# Reshaping a minibinder for uroporphyrin-III C-methyltransferase

The target was uroporphyrin-III C-methyltransferase, or possibly one domain of it: MEYVQIKRVYEPPQKADGCRVLVDRIWPRGLSKHDARIDLWMKDIAPSTELRKWFNHDPARWKTFQERYRAELRQLSEKLNELRARAQKERITLVYGAKDTEHNQALVLQNVLMGRKSAH

Its site combined a loop, where hydrophobic Ile26 and Trp27 lay between Arg25 and Arg29, with a helical patch bearing Thr49, Glu50, Arg52 and Lys53. The target's Lys33, Trp41, Lys43 and Lys99 extended this largely positive surface.

The starting binder was a helical protein of 74 residues: GSLTEEEWDLFYDEAAFEIDAYEEKRAEAKARGEELDQEEFIREMLEHIAKKMGLSPEKKEVIKEDLRELVELI

A model of the two together, with the target as the first chain:
Amino acid sequence: MEYVQIKRVYEPPQKADGCRVLVDRIWPRGLSKHDARIDLWMKDIAPSTELRKWFNHDPARWKTFQERYRAELRQLSEKLNELRARAQKERITLVYGAKDTEHNQALVLQNVLMGRKSAH
Amino acid sequence: GSLTEEEWDLFYDEAAFEIDAYEEKRAEAKARGEELDQEEFIREMLEHIAKKMGLSPEKKEVIKEDLRELVELI
């Protein structure tokens, strides 16, 4: 059982999601605060706007995106530690808007929080 | 009409840059004990985004409410 999971924000919220943390810099298109059931919008942990625009969901850039986002996260240890502390108390579900479920920032953040290396 | 999905993606990218700049200016103003005129900045953001994207007046009007909502959430 993963204490930190990822889930697309447009999938229905479930009680088992635990603490739902939005990791996008911009609020999801077409989703009200009521329907999103977001417990914490941690936009400052999301990739910088420049990095997100450069990546532009391009799978060919995925390896470099992971490296650059990990570099950004090294400057955000306080935020990472906050999420790790919450994960000790309840499940954390990182929610994201991106359509590509295999190449997105939530996967990188999940791996960093859990001490895992980059995904291929 | 409405925006294409590609145009929506570009709008959200450009809005993110404008909102980053607005938040910085708002923090600076708050440090001085001032508040920025949010509606004025929304209008400026809209003009900048629409110009950069080359949007028609009709499409500019389409994004106006989305931009307002994004700014109001911060």

All structures and binding outcomes here were predicted by computer, and none was measured. Each step was compared with the parent sequence, meaning the best design up to that point.

## The first helix and its partners

The first step changed the binder's glutamate 14, which formed a salt bridge with target Lys53, to leucine. The swap impaired predicted binding and was dropped. No reliable bound arrangement emerged, perhaps because an uncharged side chain offered less attraction to a positive site.

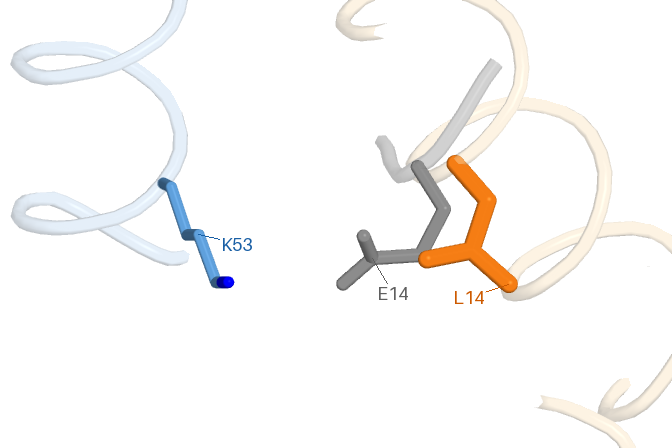
Glutamate 14 (gray) to leucine (orange), with target Lys53 in blue. Throughout, dashed lines are the polar contacts of just the one model drawn; the description keeps to bonds found in a majority of the models.

Further along the helix, glutamate 23, paired with target Lys43, became lysine. With this swap, expected affinity decreased, so the parent stayed. The binder's placement became uncertain, and the likely cause was an attraction turned into repulsion.

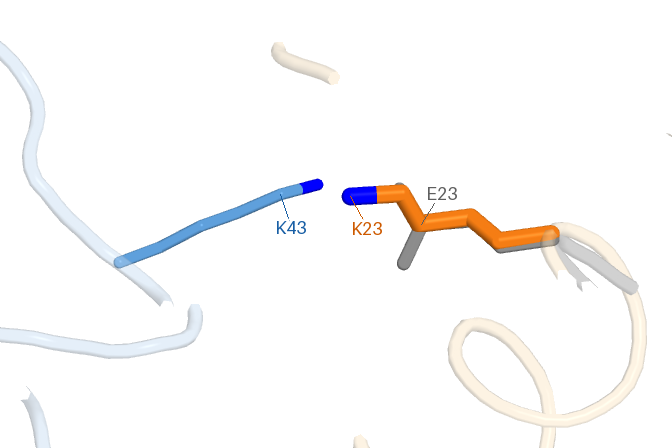
Glutamate 23 to lysine, overlaid on the parent's pose, with target Lys43.

Alanine 16, which rested against target Ile26 and Thr49, was changed to isoleucine. Modelled binding suffered, and alanine was retained. The complex was poorly defined, suggesting that a branched side chain did not fit between the target's loop and helix.

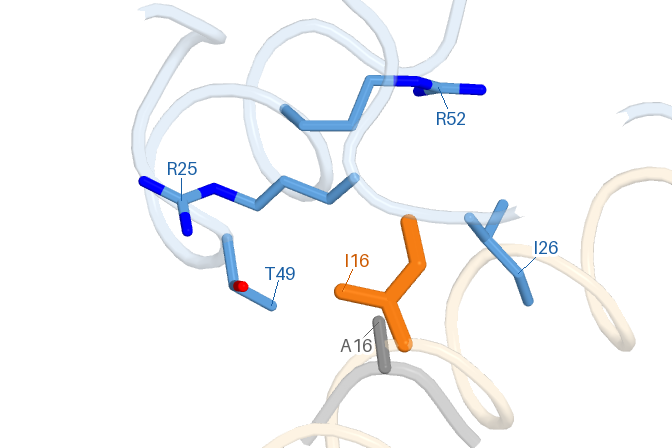
Alanine 16 to isoleucine, with target Arg25, Ile26, Thr49 and Arg52.

Next, tyrosine 12, which lay against target Ile26 and Arg29, became arginine. The outcome was a predicted gain in binding, and this became the parent sequence. Arg12 still touched Ile26, probably through its hydrocarbon stem, and binder Leu3 gained a backbone hydrogen bond to Arg29. However, Arg12 approached the like charge of target Arg52, and binder Glu5 lost its bridge to Arg29, so the contacts did not clearly explain the gain.

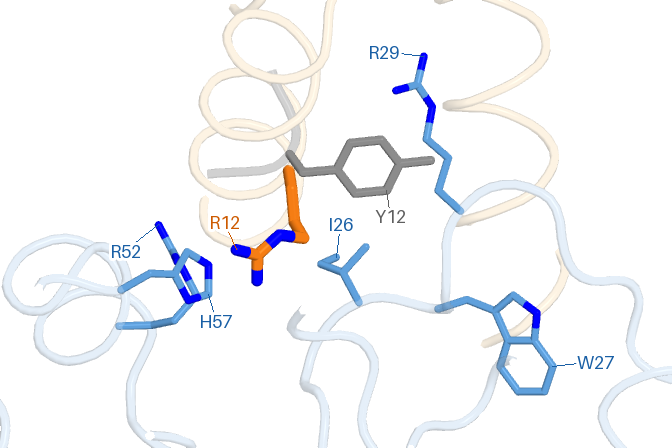
Tyrosine 12 to arginine, with target Ile26, Trp27, Arg29 and Arg52.

Glutamate 5, still bridged to target Lys99, was then changed to lysine. In the prediction, this appeared to compromise binding severely, and it was discarded. Lys5 found no lasting partner and the Leu3 hydrogen bond vanished, although Arg12 gained bonds to the backbone of target Ile26 and Trp27. Reversing a charge near basic target residues probably outweighed those additions.

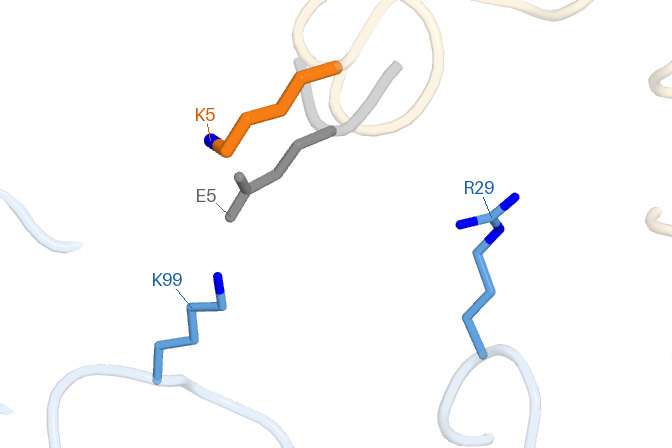
Glutamate 5 to lysine, with target Arg29 and Lys99.

Aspartate 13, which bridged to target Arg52 and leaned on Lys53, became methionine. This swap improved computed binding and was carried forward. Met13 nestled against both residues, plausibly because their long carbon stems suited a flexible, nonpolar partner. Binder Arg12 now touched target Arg29 and hydrogen-bonded to the Trp27 backbone, while Glu5 regained its bridge to Arg29. Binder Glu14 lost its bridge to Lys53, so that pair was apparently dispensable here.

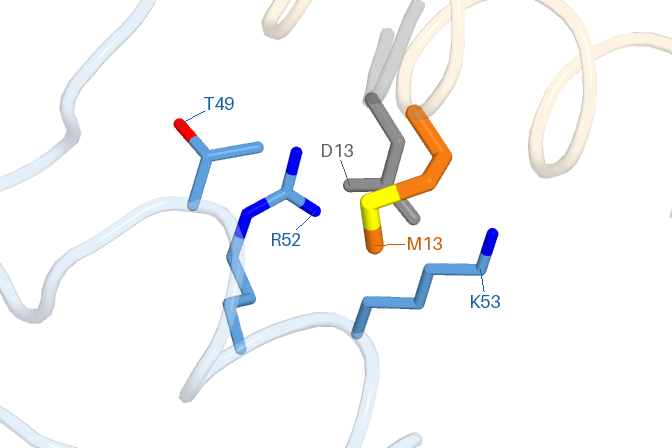
Aspartate 13 to methionine, with target Thr49, Arg52 and Lys53.

## The second helix

Leucine 46, in the binder's second helix and without a consistent target contact, was shortened to alanine. Predicted affinity fell sharply, so leucine stayed. Ala46 had no steady partner either, yet Glu5 and Arg12 lost their newly gained contacts with the target loop. Leucine may have supported the fold that positioned the first helix.

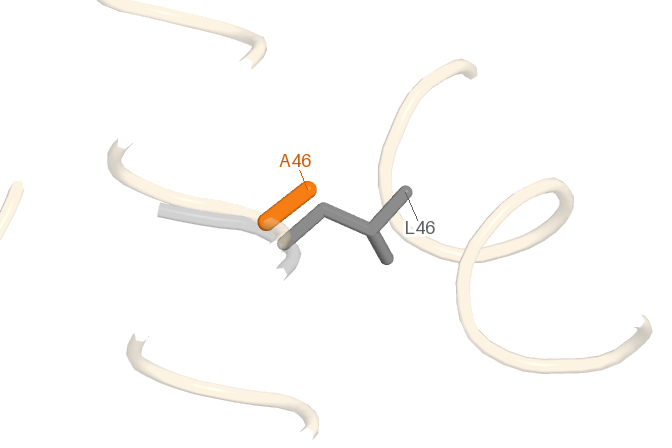
Leucine 46 to alanine, with no target residue near enough to draw.

## Between the target's helical patch and loop

The binder's phenylalanine 17, which covered target Thr49, Glu50 and Lys53, became proline. Modelled binding suffered badly, and the swap was rejected. No dependable complex was found. Proline removed the aromatic surface and, lacking a backbone amide hydrogen, probably disrupted the first helix too.

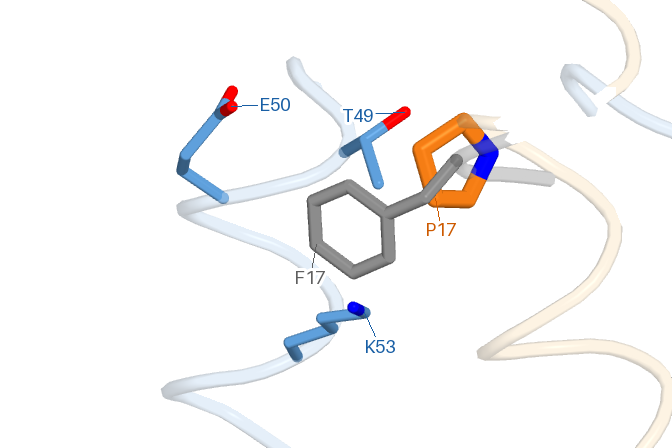
Phenylalanine 17 to proline, with target Thr49, Glu50 and Lys53.

Alanine 16, now resting on target Ile26 alone, was changed to phenylalanine. The result was a large predicted loss of binding, with no well-defined placement, and alanine stayed. Together with the isoleucine result, this suggested room for only a small side chain.

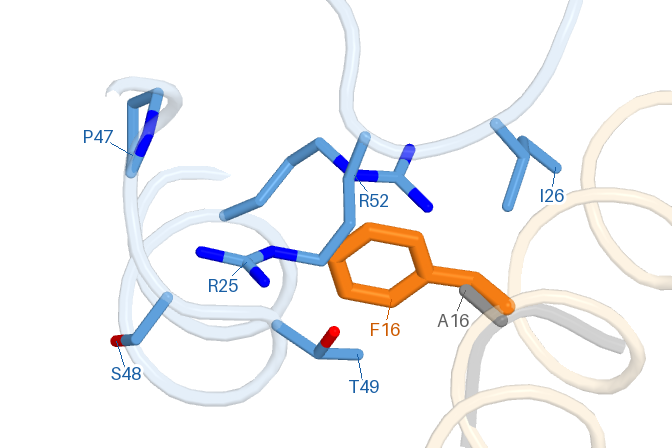
Alanine 16 to phenylalanine, overlaid on the parent's pose, with target Arg25, Ile26, Thr49 and Arg52.

One step combined arginine 12 to glycine, glutamate 14 to arginine and isoleucine 74 to leucine. Arg12 had engaged target Ile26, Trp27 and Arg29, Glu14 had no regular partner, and the terminal Ile74 had touched target Trp41. The trio appeared to weaken computed binding greatly and was dropped. The binder could not be placed reliably. Losing the side chain at 12 was a plausible cause, but no swap was isolated.

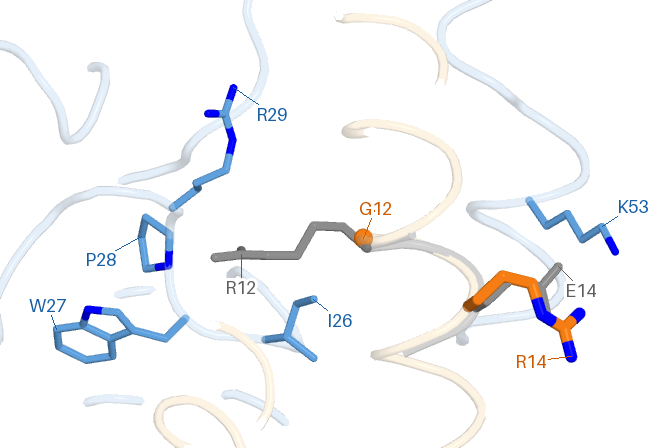
Arginine 12 to glycine and glutamate 14 to arginine, overlaid on the parent's pose, with target Ile26 through Arg29 and Lys53.

Another combined arginine 12 to leucine, aspartate 20 to threonine and aspartate 66 to glutamine. Besides the loop contacts of Arg12, Asp20 had hydrogen-bonded to target Thr49, and Asp66 in the third helix had grazed target Arg29. This set strongly impaired predicted binding and was also dropped. The docking was uncertain. Removing two acids facing a positive target may have contributed, though the effects could not be separated.

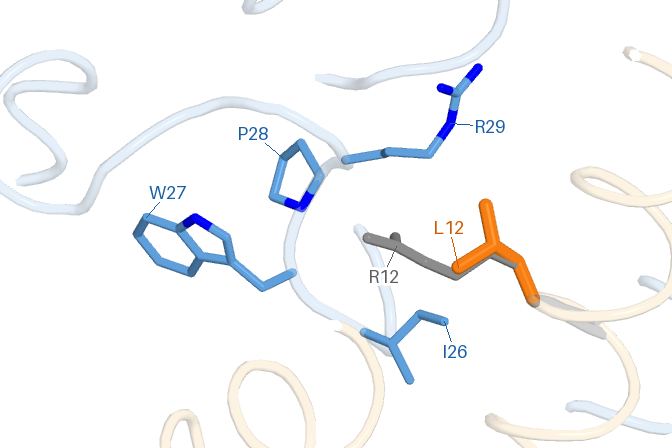
Arginine 12 to leucine, overlaid on the parent's pose, with target Ile26 through Arg29.

Arginine 12, with those same loop contacts, was then returned to tyrosine on its own. Expected affinity decreased, and arginine remained. Tyr12 touched target Ile26 and Arg29 but lacked the hydrogen bond to the Trp27 backbone, which may have helped in this parent.

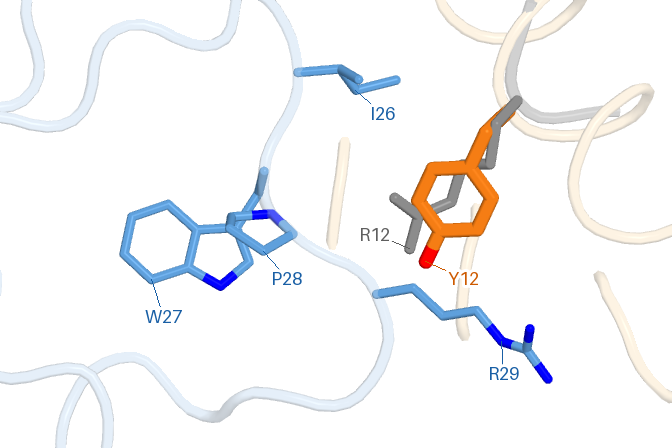
Arginine 12 to tyrosine, with target Ile26, Trp27, Pro28 and Arg29.

The next step changed glutamate 5 to tyrosine, phenylalanine 17 to tryptophan and isoleucine 19 to valine. On the target, Glu5 had paired with Arg29, Phe17 had covered the helical patch, and Ile19 had brushed Ile26. Modelled binding suffered heavily, so the parent stood. No convincing arrangement emerged, and the lost charge, the larger ring or the shorter side chain could each have contributed.

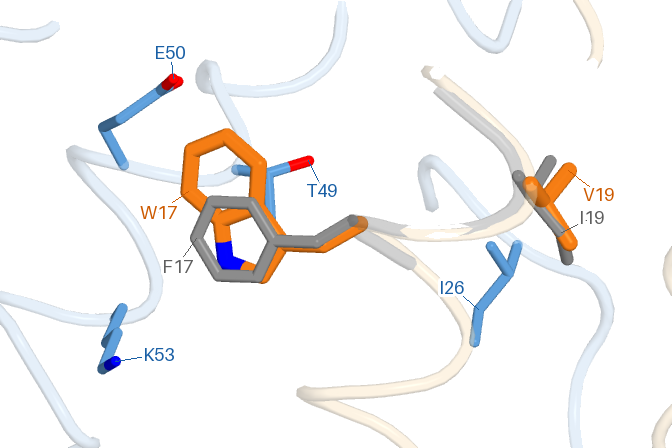
Phenylalanine 17 to tryptophan and isoleucine 19 to valine, overlaid on the parent's pose, with target Ile26, Thr49, Glu50 and Lys53.

## The third helix and the target's tryptophans

The binder's leucine 73, which sat against target Trp27 and Lys33, became tyrosine. The outcome was no real change in predicted binding, and the swap was not kept. Tyr73 had the same partners, suggesting that the spot could accommodate a ring.

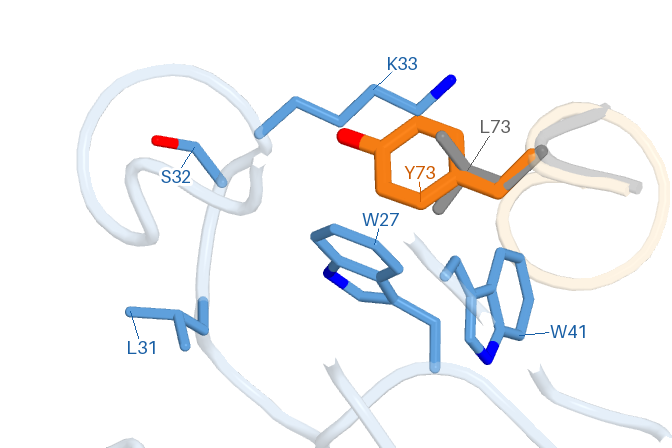
Leucine 73 to tyrosine, with target Trp27, Lys33 and Trp41.

Glutamate 69 to arginine, leucine 73 to phenylalanine and isoleucine 74 to leucine came together. Glu69 had no persistent contact, Leu73 had met target Trp27 and Lys33, and Ile74 had met target Trp41. In the prediction, the combination appeared to boost binding, and all three entered the parent sequence. Phe73 kept leucine's partners, while Arg69 skimmed target Gly30 and Leu31, and Leu74 lightly touched target Trp41 and Lys43. Aromatic packing may have helped, but tyrosine had brought no gain at 73, and no single swap could be credited.

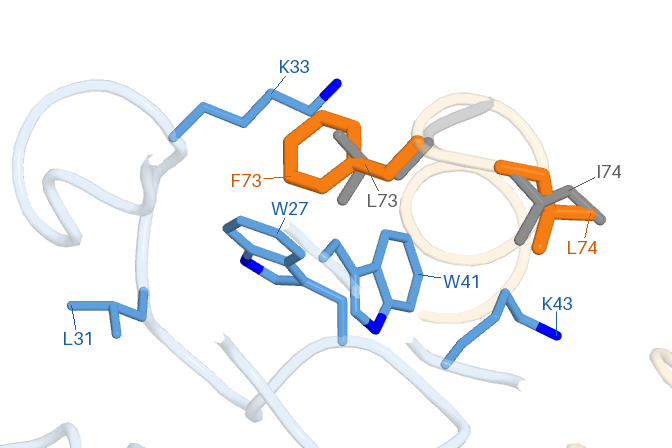
Leucine 73 to phenylalanine and isoleucine 74 to leucine, with target Trp27, Lys33, Trp41 and Lys43.

## The middle of the first helix

Leucine 10, which made no sustained target contact, was changed to alanine. The swap did not appreciably move computed binding, and leucine stayed. Ala10 also lacked a partner, consistent with a position outside the interface.

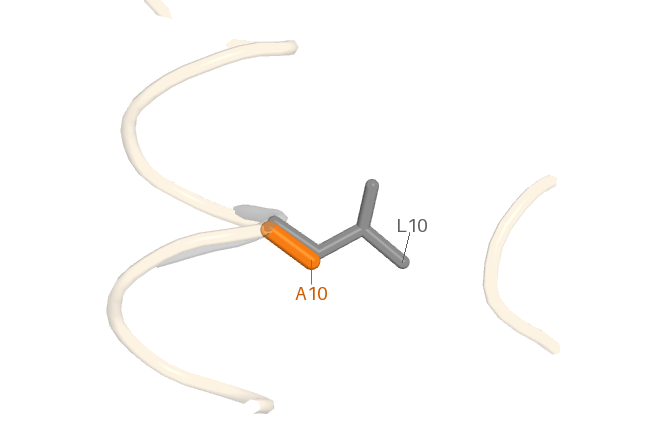
Leucine 10 to alanine, with no target residue near enough to draw.

Methionine 13, lying along target Arg52 and Lys53, became glutamine. Expected affinity stayed about level, and methionine was retained. Gln13 only brushed target Thr49, Arg52, Lys53 and Asn56. A flexible, uncharged side chain may therefore have mattered more than close hydrophobic packing.

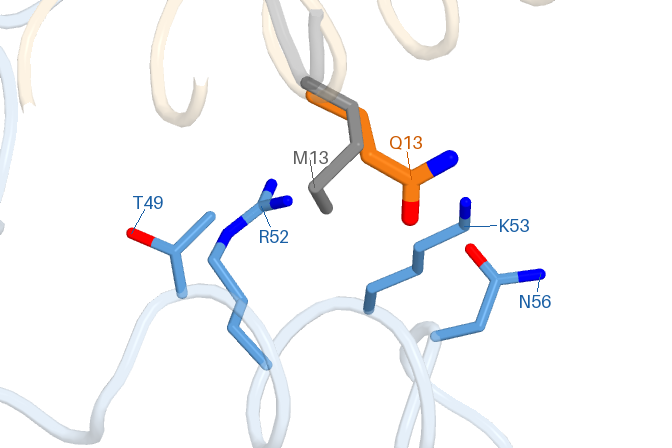
Methionine 13 to glutamine, with target Thr49, Arg52, Lys53 and Asn56.

Arginine 12, still touching target Ile26 and Arg29 and bonded to the Trp27 backbone, was again changed to tyrosine. Modelled binding was essentially unaffected, and the parent stood. Tyr12 kept the packing and lost the hydrogen bond, just as before. Arginine's advantage thus seemed to depend on the rest of the binder, in a way these contacts did not explain.

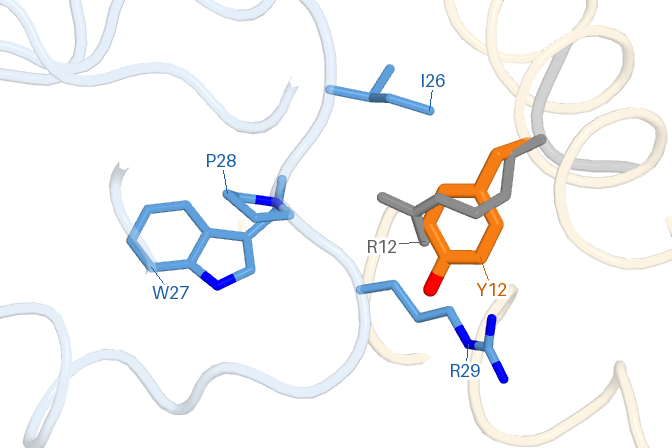
Arginine 12 to tyrosine, with target Ile26 through Arg29.

## The whole interface

The best design carried Arg12, Met13, Arg69, Phe73 and Leu74, and was predicted to bind far better than the start, with a confidently modelled interface: GSLTEEEWDLFRMEAAFEIDAYEEKRAEAKARGEELDQEEFIREMLEHIAKKMGLSPEKKEVIKEDLRRLVEFL

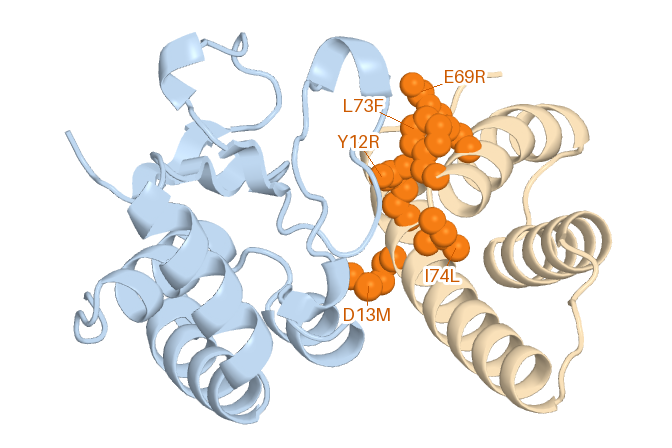
The final complex, with the target pale blue, the binder pale orange and side chains that differ from the start as orange spheres.

The predictions favored acids at binder positions 5 and 23, the first facing target Arg29 and Lys99 and the second facing Lys43. Against target Ile26, they favored a small alanine at 16 and arginine at 12, with tyrosine comparable only in the final background. The target's helical patch suited an uncharged methionine or glutamine at 13 and phenylalanine at 17, while its Trp27 and Lys33 accepted a large hydrophobic or aromatic residue at 73. Binder Trp8, Asp20 and Leu70 completed the interface, though none was tested alone.

The predictions argued against lysine at 5 or 23, bulk at 16, proline at 17, and trimming Leu46, which seemed to support the interface without steadily touching the target.